The target is the DUF5655 domain-containing protein from Micrococcales.

Target sequence: MTDEQRAWTVDDHLRDADPAHVELWRQVVALVEACGPVEVHAHKTTVTFAGTRRGFAGARPTRHGVDGFLDLQREVGPDPRIVHVSPYTKRLFVHRFRITSAADLDDEFAGWVREAYAVGAGAHLS

Starting nanobody, numbered sequentially along the chain: QVQLVESGGGLAQAGGSLRLSCAASGRTSSDYNMAWFRQPPGKEREFVAAGNWLTGRTYYADSVKGRFTISRDNAKNTVYLQMNSLKPEDTAVYYCAAGIVLRSTREEYYSYWGQGTQVTVSS

Here is the predicted structure of the unmutated complex.
């Protein structure tokens, strides 16, 4: 009876999206997977990623590319890939991002994903 | 709601090959990581191989790397384990598993399990 919390699927977000943006989304997922074990949860609005302690990121393909978020312990400086930063708790800031090409998925972006993964493992609690 | 059924087990000679199948039925589009585990006689169940259908990545236990290949037919919703160069120590009950945790070798991260299929490798 685990299915009641999983009314939505990853395919609900992918099947009608631009194939190029789906491929870009898979590259974002690969960066997340590279950090370690991660739970994938599909919701009505997006797909989220959770570590051992909590969710830390989300991403979906859109008509613009890939929209998503990263929970970080700091505010990153100005960057065209970061469209909005909002406080979530005293120690966490939600960074909403938009990725429009594979070039946006550079070492700096991968570093932000690793920072978010650490939040998913509870780094912000120490 | 997801049901996994293994098939293809049986008796093989050392050095031989077997191909295991795991057919998934029910609501299967939410399962992102599929894996094979095995339980040798008198031992704890251990990881064999995993495939992530979202990214295409595969992972293998060191003891089977180079000999076993995991693959998936999305159209048939079926995962395979091609086992080559079989050894007597590969004798075990083999289980197919599915779950939402990517890059996982730990069985507690898998929510759905098949009933198991026996593989016996004679010397």
């Amino acid at each position: 009876m685990t299915d009641e919390q999983r009314a939505w699927t990853v395919d609900d977000h992918l099947r009608d999206a631009d194939p190029a943006h789906v491929e870009l989304w898979r590259q974002v997922v690969a960066l997340v997977e590279a950090c370690g074990p991660v739970e994938v949860h599909a919701h009505k609005t997006t797909v989220t990623f959770a570590g051992t302690r909590r969710g830390f990121a989300g991403a979906r393909p859109t008509r613009h590319g890939v929209d998503g978020f990263l929970d970080l312990q700091r505010e990153v400086g100005p960057d065209p890939r970061i469209v909005h930063v909002s406080p979530y708790t005293k120690r966490l800031f939600v960074h909403r991002f938009r990725i429009t090409s594979a070039a946006d998925l550079d070492d700096e972006f991968a570093g932000w994903v690793r920072e978010a993964y650490a939040v998913g493992a509870g780094a912000h609690l120490s | 709601q997801v049901q996994l059924v293994e098939s293809g087990g049986g008796l093989a000679q050392a050095g031989g090959s077997l191909r295991l199948s795991c057919a998934a039925s029910g609501r299967t589009s939410s399962d992102y990581n599929m894996a094979w585990f095995r339980q040798p006689p008198g031992k704890e169940r251990e990881f064999v191989a995993a495939g992530n259908w979202l990214t295409g990545r595969t992972y293998y236990a060191d003891s089977v790397k180079g000999r076993f290949t995991i693959s998936r037919d999305n159209a048939k919703n079926t995962v395979y384990l091609q086992m080559n160069s079989l050894k007597p120590e590969d004798t075990a009950v083999y289980y197919c598993a599915a779950g939402i945790v990517l890059r996982s070798t730990r069985e507690e991260y898998y929510s759905y399990w098949g009933q198991g299929t026996q593989v016996t490798v004679s010397s």

All structures and outcomes here were computed, not measured, and may not reflect real binding.

With Leu102→Ala in the binder's CDR3, recognition of the target was predicted to deteriorate. The leucine had rested against the target's Val38 and Val40 and formed a backbone hydrogen bond with Val38. The variant could not be placed reliably, which suggested that a methyl group was too small to cover this hydrophobic patch.

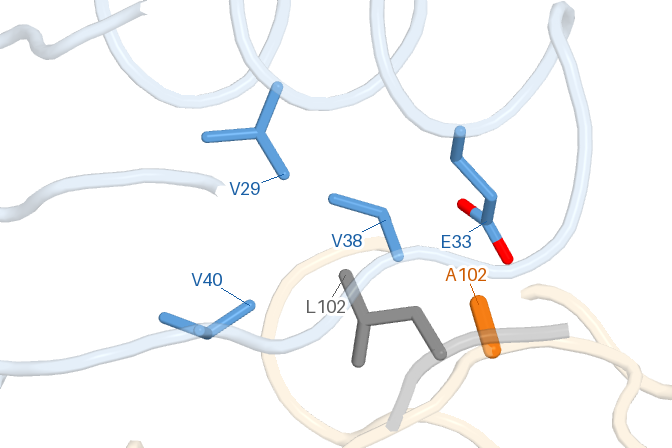
Leu102→Ala, laid onto the parent's pose near target Val29, Glu33, Val38 and Val40, with the old side chain gray, the new one orange and target residues blue. Each close-up shows one of several predicted models, with close polar atoms joined by dashes; the discussion ignores those that don't recur across predictions.

The CDR3 substitution Arg103→Phe gave a binder modelled as about as tight as the parent. Arginine had hydrogen-bonded to the backbone of target Glu33 and Ala34 at the end of a helix, whereas phenylalanine only grazed Glu33 and Pro37. New contacts from the binder's Asp31 to target Thr9 and Val10 may have compensated, although other CDR1 contacts were lost. The parent was retained.

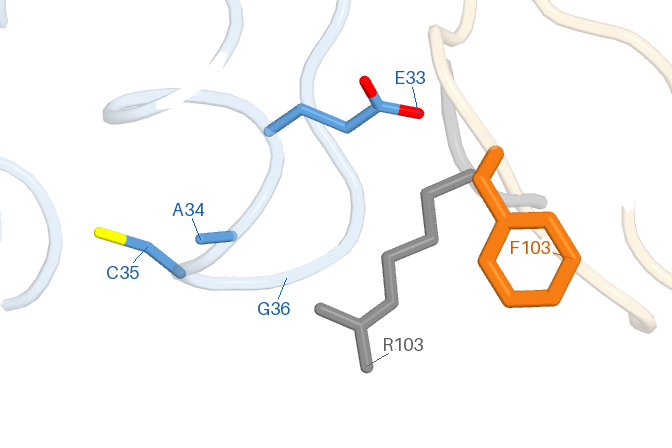
Arg103→Phe beside target Glu33, Ala34, Cys35 and Gly36.

For Ile100→Arg, also in CDR3, the prediction was improved binding. Both residues made the same backbone hydrogen bond with Val40 in a target strand. Elsewhere, the binder's Asp31 engaged target Thr9 and Val10, while its Tyr32 left Val10. A similar shift had accompanied Arg103→Phe without net benefit, so the contacts did not fully explain the gain. This variant became the parent.

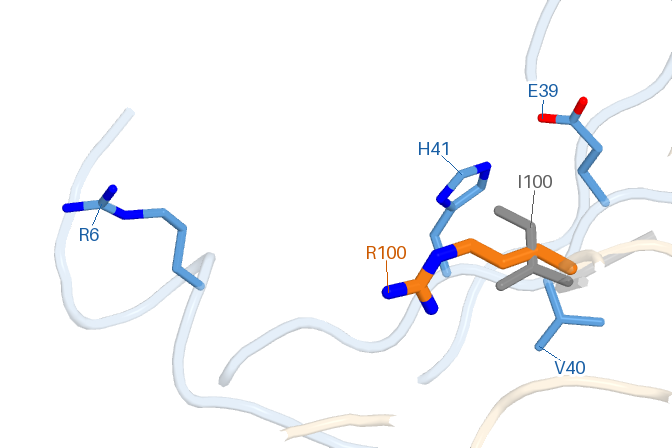
Ile100→Arg near target Arg6, Glu39, Val40 and His41.

When Asn52→His in CDR2 and Val101→Ala in CDR3 were applied together, computed binding weakened sharply. Asn52 had hydrogen-bonded to target Glu33, and Val101 had lain against target Pro37. No dependable pose emerged. A bulkier residue at 52 or lost packing at 101 could have been responsible, and neither substitution was kept.

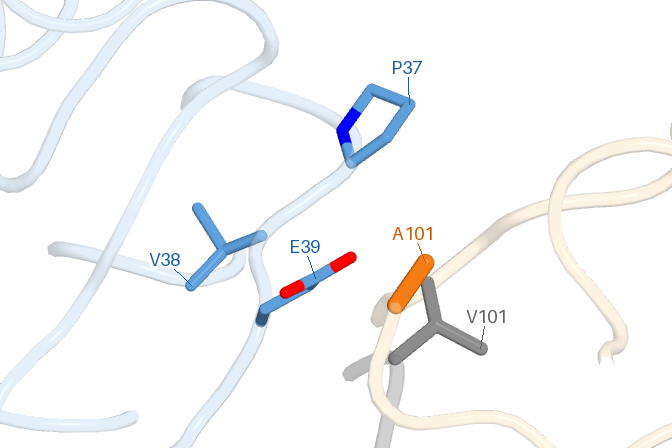
Val101→Ala near target Pro37, Val38 and Glu39.

With Asn52→Trp and Arg100→Tyr combined, recognition was expected to decline. The parent used these positions for hydrogen bonds to target Glu33 and the Val40 backbone, but the variant's placement was uncertain. Crowding by a large ring at 52 was plausible, though its effect could not be separated from that of the tyrosine. The pair was discarded.

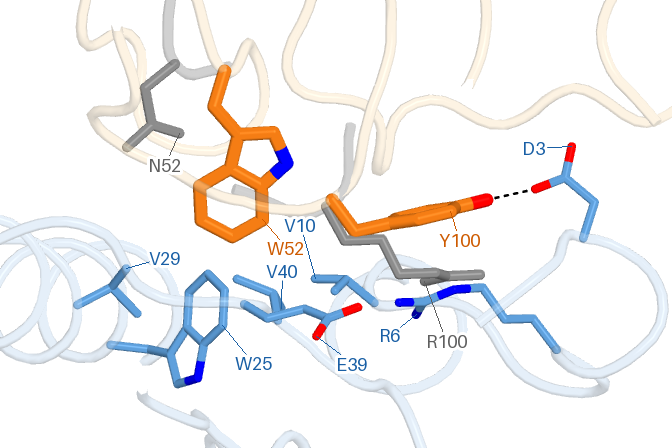
Arg100→Tyr and Asn52→Trp, with target residues including Arg6, Val10, Trp25, Val29 and Val40.

Asn52→Ser on its own yielded a binder predicted to be tighter than the parent. Serine preserved the hydrogen bond to target Glu33, and the binder's Val101 gained packing against target Val38 and Glu39. A compact hydroxyl donor may have satisfied the carboxylate while letting the loops settle closer. Ser52 was carried forward.

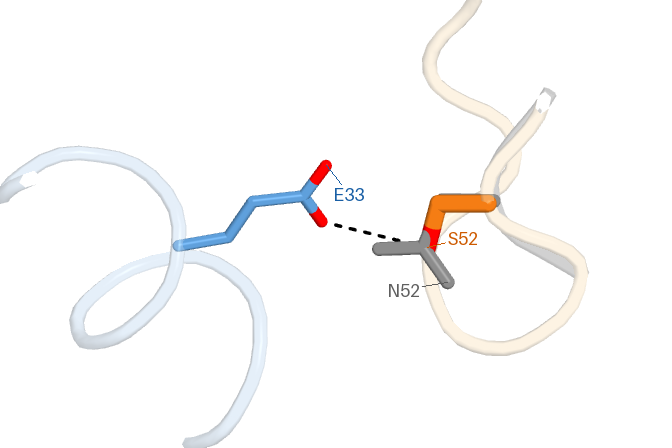
Asn52→Ser beside target Glu33.

The computed result of Thr55→Ile in CDR2 was poorer binding. Threonine had lain against Val29, Ala30 and Glu33 on the target helix while hydrogen-bonding to Glu33. Isoleucine kept the packing but had no hydroxyl, and the binder's Trp53, Arg57 and Arg103 each lost some contact. The position appeared to need a donor for the glutamate, and Thr55 stayed.

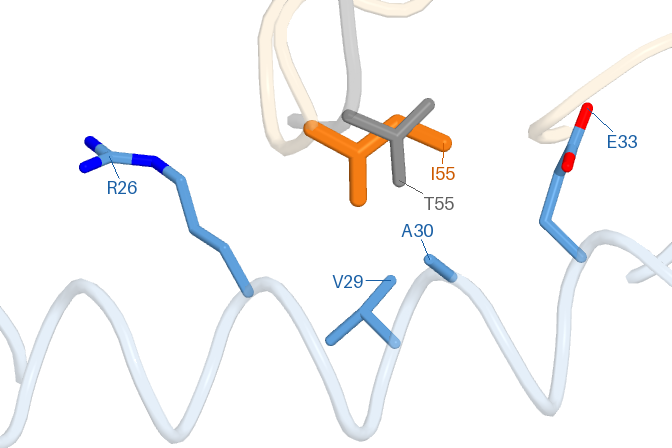
Thr55→Ile against target Arg26, Val29, Ala30 and Glu33.

On applying Val101→Thr, the modelled association strengthened. Valine had touched target Pro37, Val38 and Glu39, and the similarly shaped threonine retained Pro37 and Val38. No new hydrogen bond appeared, so the contacts left the gain unexplained, although a partly polar side chain may have suited this edge of the site. Thr101 joined the parent.

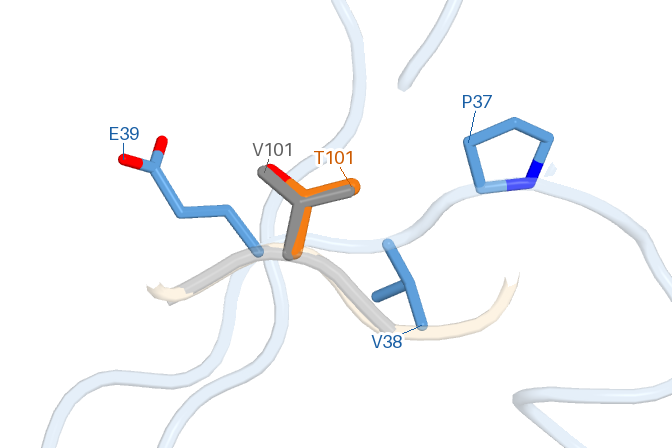
Val101→Thr beside target Pro37, Val38 and Glu39.

With Tyr32→Gly and Asn33→Met in the binder's CDR1, recognition was predicted to improve. Neither position held a steady target contact in the parent or the variant, so the effect was probably indirect, through loop shape. The binder's Thr101 gained a hydrogen bond to the target's Val38 backbone, and Leu102 reached target Val29 and Phe49. Meanwhile Ser52 lost its bond to target Glu33, Thr28 left Thr9, and Thr101 left Pro37. Both substitutions were adopted, their separate contributions unknown.

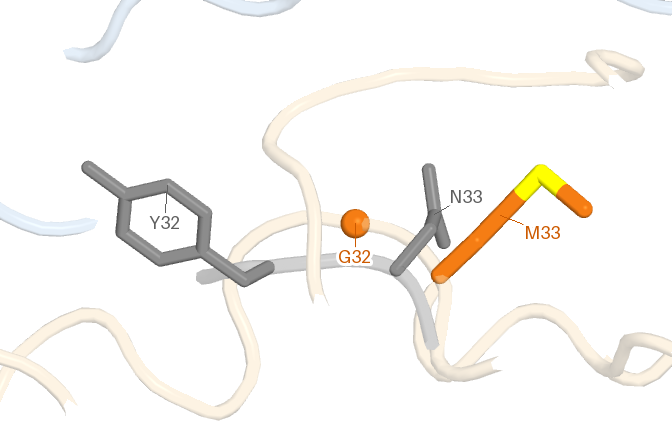
Tyr32→Gly and Asn33→Met, with no target residue close enough to be drawn.

Thr55→Ser produced a binder expected to be looser than the parent. Serine still hydrogen-bonded to target Glu33, but its packing shrank to Ala30 alone. In this setting, threonine's methyl group apparently supplied useful contact with the helix, which new packing of the binder's Tyr59 against Glu33 did not replace. Threonine was retained.

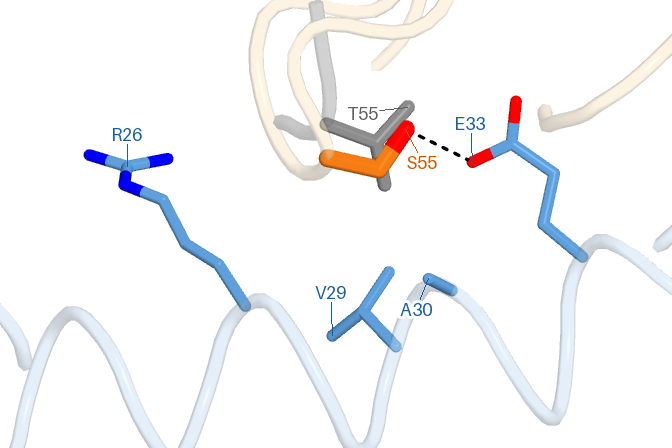
Thr55→Ser against target Arg26, Val29, Ala30 and Glu33.

For Leu102→Tyr, the forecast was much poorer binding. Leucine by now sat among target Val29, Glu33, Val38, Val40 and Phe49, and the tyrosine variant had no credible pose. Taken with the alanine result, this suggested a mostly hydrophobic hollow that a methyl group underfilled and a phenol ring overfilled. Leu102 remained.

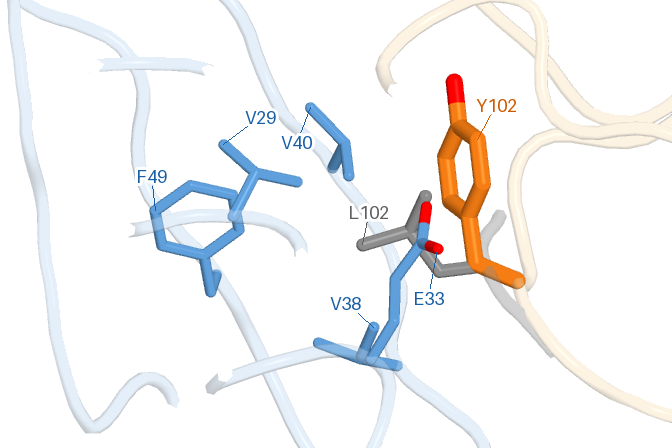
Leu102→Tyr among target Val29, Glu33, Val38, Val40 and Phe49.

When Leu54→Lys was introduced in CDR2, predicted binding fell steeply. Leucine had nestled against target Val10 and Val40, with its backbone hydrogen-bonded to target Arg26. The variant could not be positioned with confidence. Lysine probably matched this nonpolar surface poorly in both shape and charge, and it was not kept.

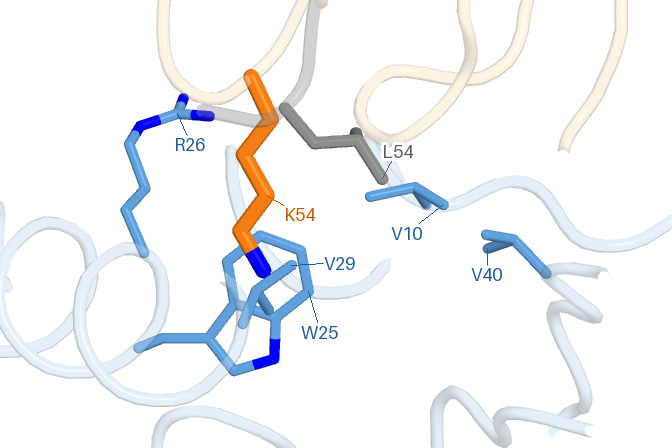
Leu54→Lys, laid onto the parent's pose near target Val10, Trp25, Arg26, Val29 and Val40.

With Thr101→Met, recognition was computed to worsen. Methionine spread over target Pro37, Val38 and Glu39 but gave up threonine's hydrogen bond to the Val38 backbone. The binder's Leu54 gained target Val29, while Leu102 withdrew from Val29 and Phe49, and Tyr109 from Pro37. The longer side chain may have disturbed the seating of CDR3, and the parent stood.

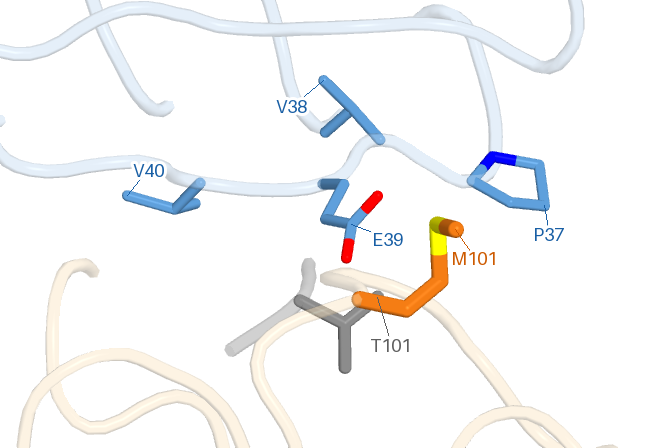
Thr101→Met along target Pro37, Val38, Glu39 and Val40.

Leu54→Val gave a binder predicted to be far looser than the parent. As with lysine, no trustworthy pose was found. Valine is hydrophobic but shorter and branched nearer the backbone, so leucine's reach toward target Val10 and Val40 seemed to matter as well as its nonpolar character. Leu54 was preserved.

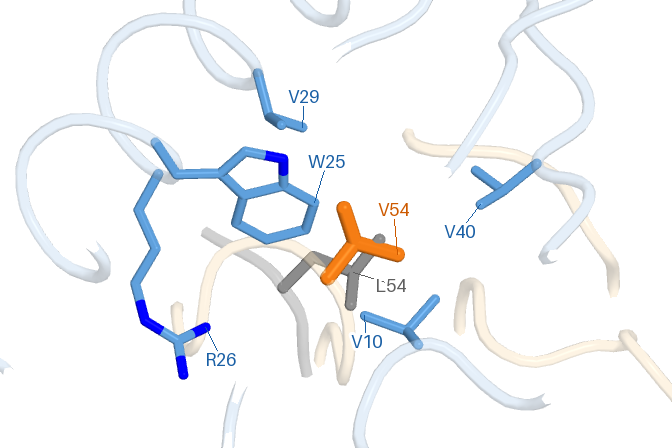
Leu54→Val near target Val10, Trp25, Arg26, Val29 and Val40.

For Thr55→Ser together with Arg100→His, the modelled outcome was improved binding. Histidine kept the backbone bond to target Val40 and added packing and a hydrogen bond with target Arg6. Ser55 bonded to Glu33 and this time touched both Val29 and Ala30. The binder's Ser52 regained Glu33, Leu54 reached Val29 and Thr101 returned to Pro37, although Thr101 lost its Val38 bond and Leu102 left Val29 and Phe49. Since Thr55→Ser alone had set back the same parent, the gain pointed to His100, perhaps because a largely neutral ring suits Arg6 better than another positive charge. Both substitutions were kept.

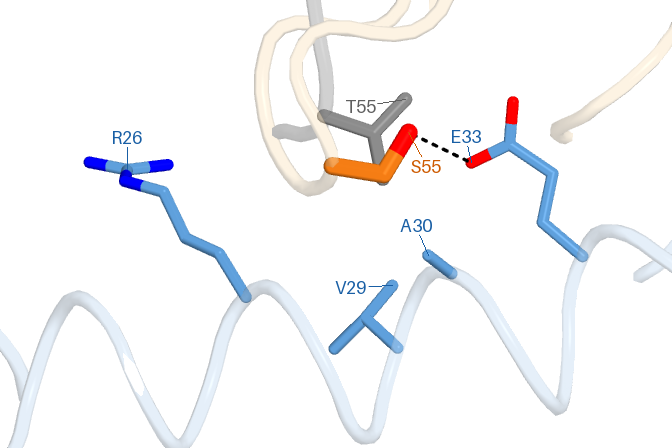
Thr55→Ser against target Arg26, Val29, Ala30 and Glu33.

This variant was the best overall, with a confidently modelled interface and predicted binding far better than that of the starting nanobody. It differed from the start by Tyr32→Gly, Asn33→Met, Asn52→Ser, Thr55→Ser, Ile100→His and Val101→Thr.

Final sequence: QVQLVESGGGLAQAGGSLRLSCAASGRTSSDGMMAWFRQPPGKEREFVAAGSWLSGRTYYADSVKGRFTISRDNAKNTVYLQMNSLKPEDTAVYYCAAGHTLRSTREEYYSYWGQGTQVTVSS

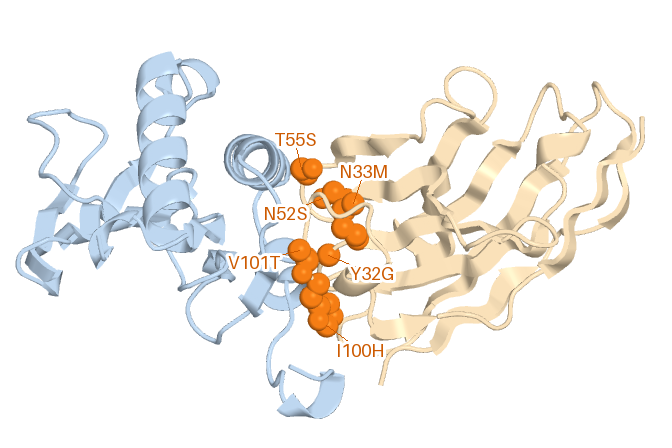
The whole final complex, with the target pale blue, the binder pale orange and the side chains that differ from the start as orange spheres.

For this target, the predictions favored leucine at binder positions 54 and 102, covering the hydrophobic surface formed by target Val10, Trp25, Val29, Val38 and Val40. They favored small hydroxyl-bearing residues at 52 and 55, which joined the binder's Tyr59 in hydrogen-bonding to target Glu33. In CDR3, backbone bonds from 100 and 102 held the target's Val40 and Val38, with histidine preferred at 100 beside target Arg6 and compact threonine at 101. Position 103 tolerated phenylalanine in place of arginine. In CDR1, Gly32 and Met33 were favored as a pair, apparently indirectly, while Arg27, Thr28 and Asp31 engaged the target's N-terminal segment.

The predictions argued against shortening either leucine, placing a charge at 54 or tyrosine at 102, removing the hydroxyl at 55, or putting methionine at 101. Serine at 55 fared well only alongside His100, and large rings at 52 were suspect, though tested only in combination.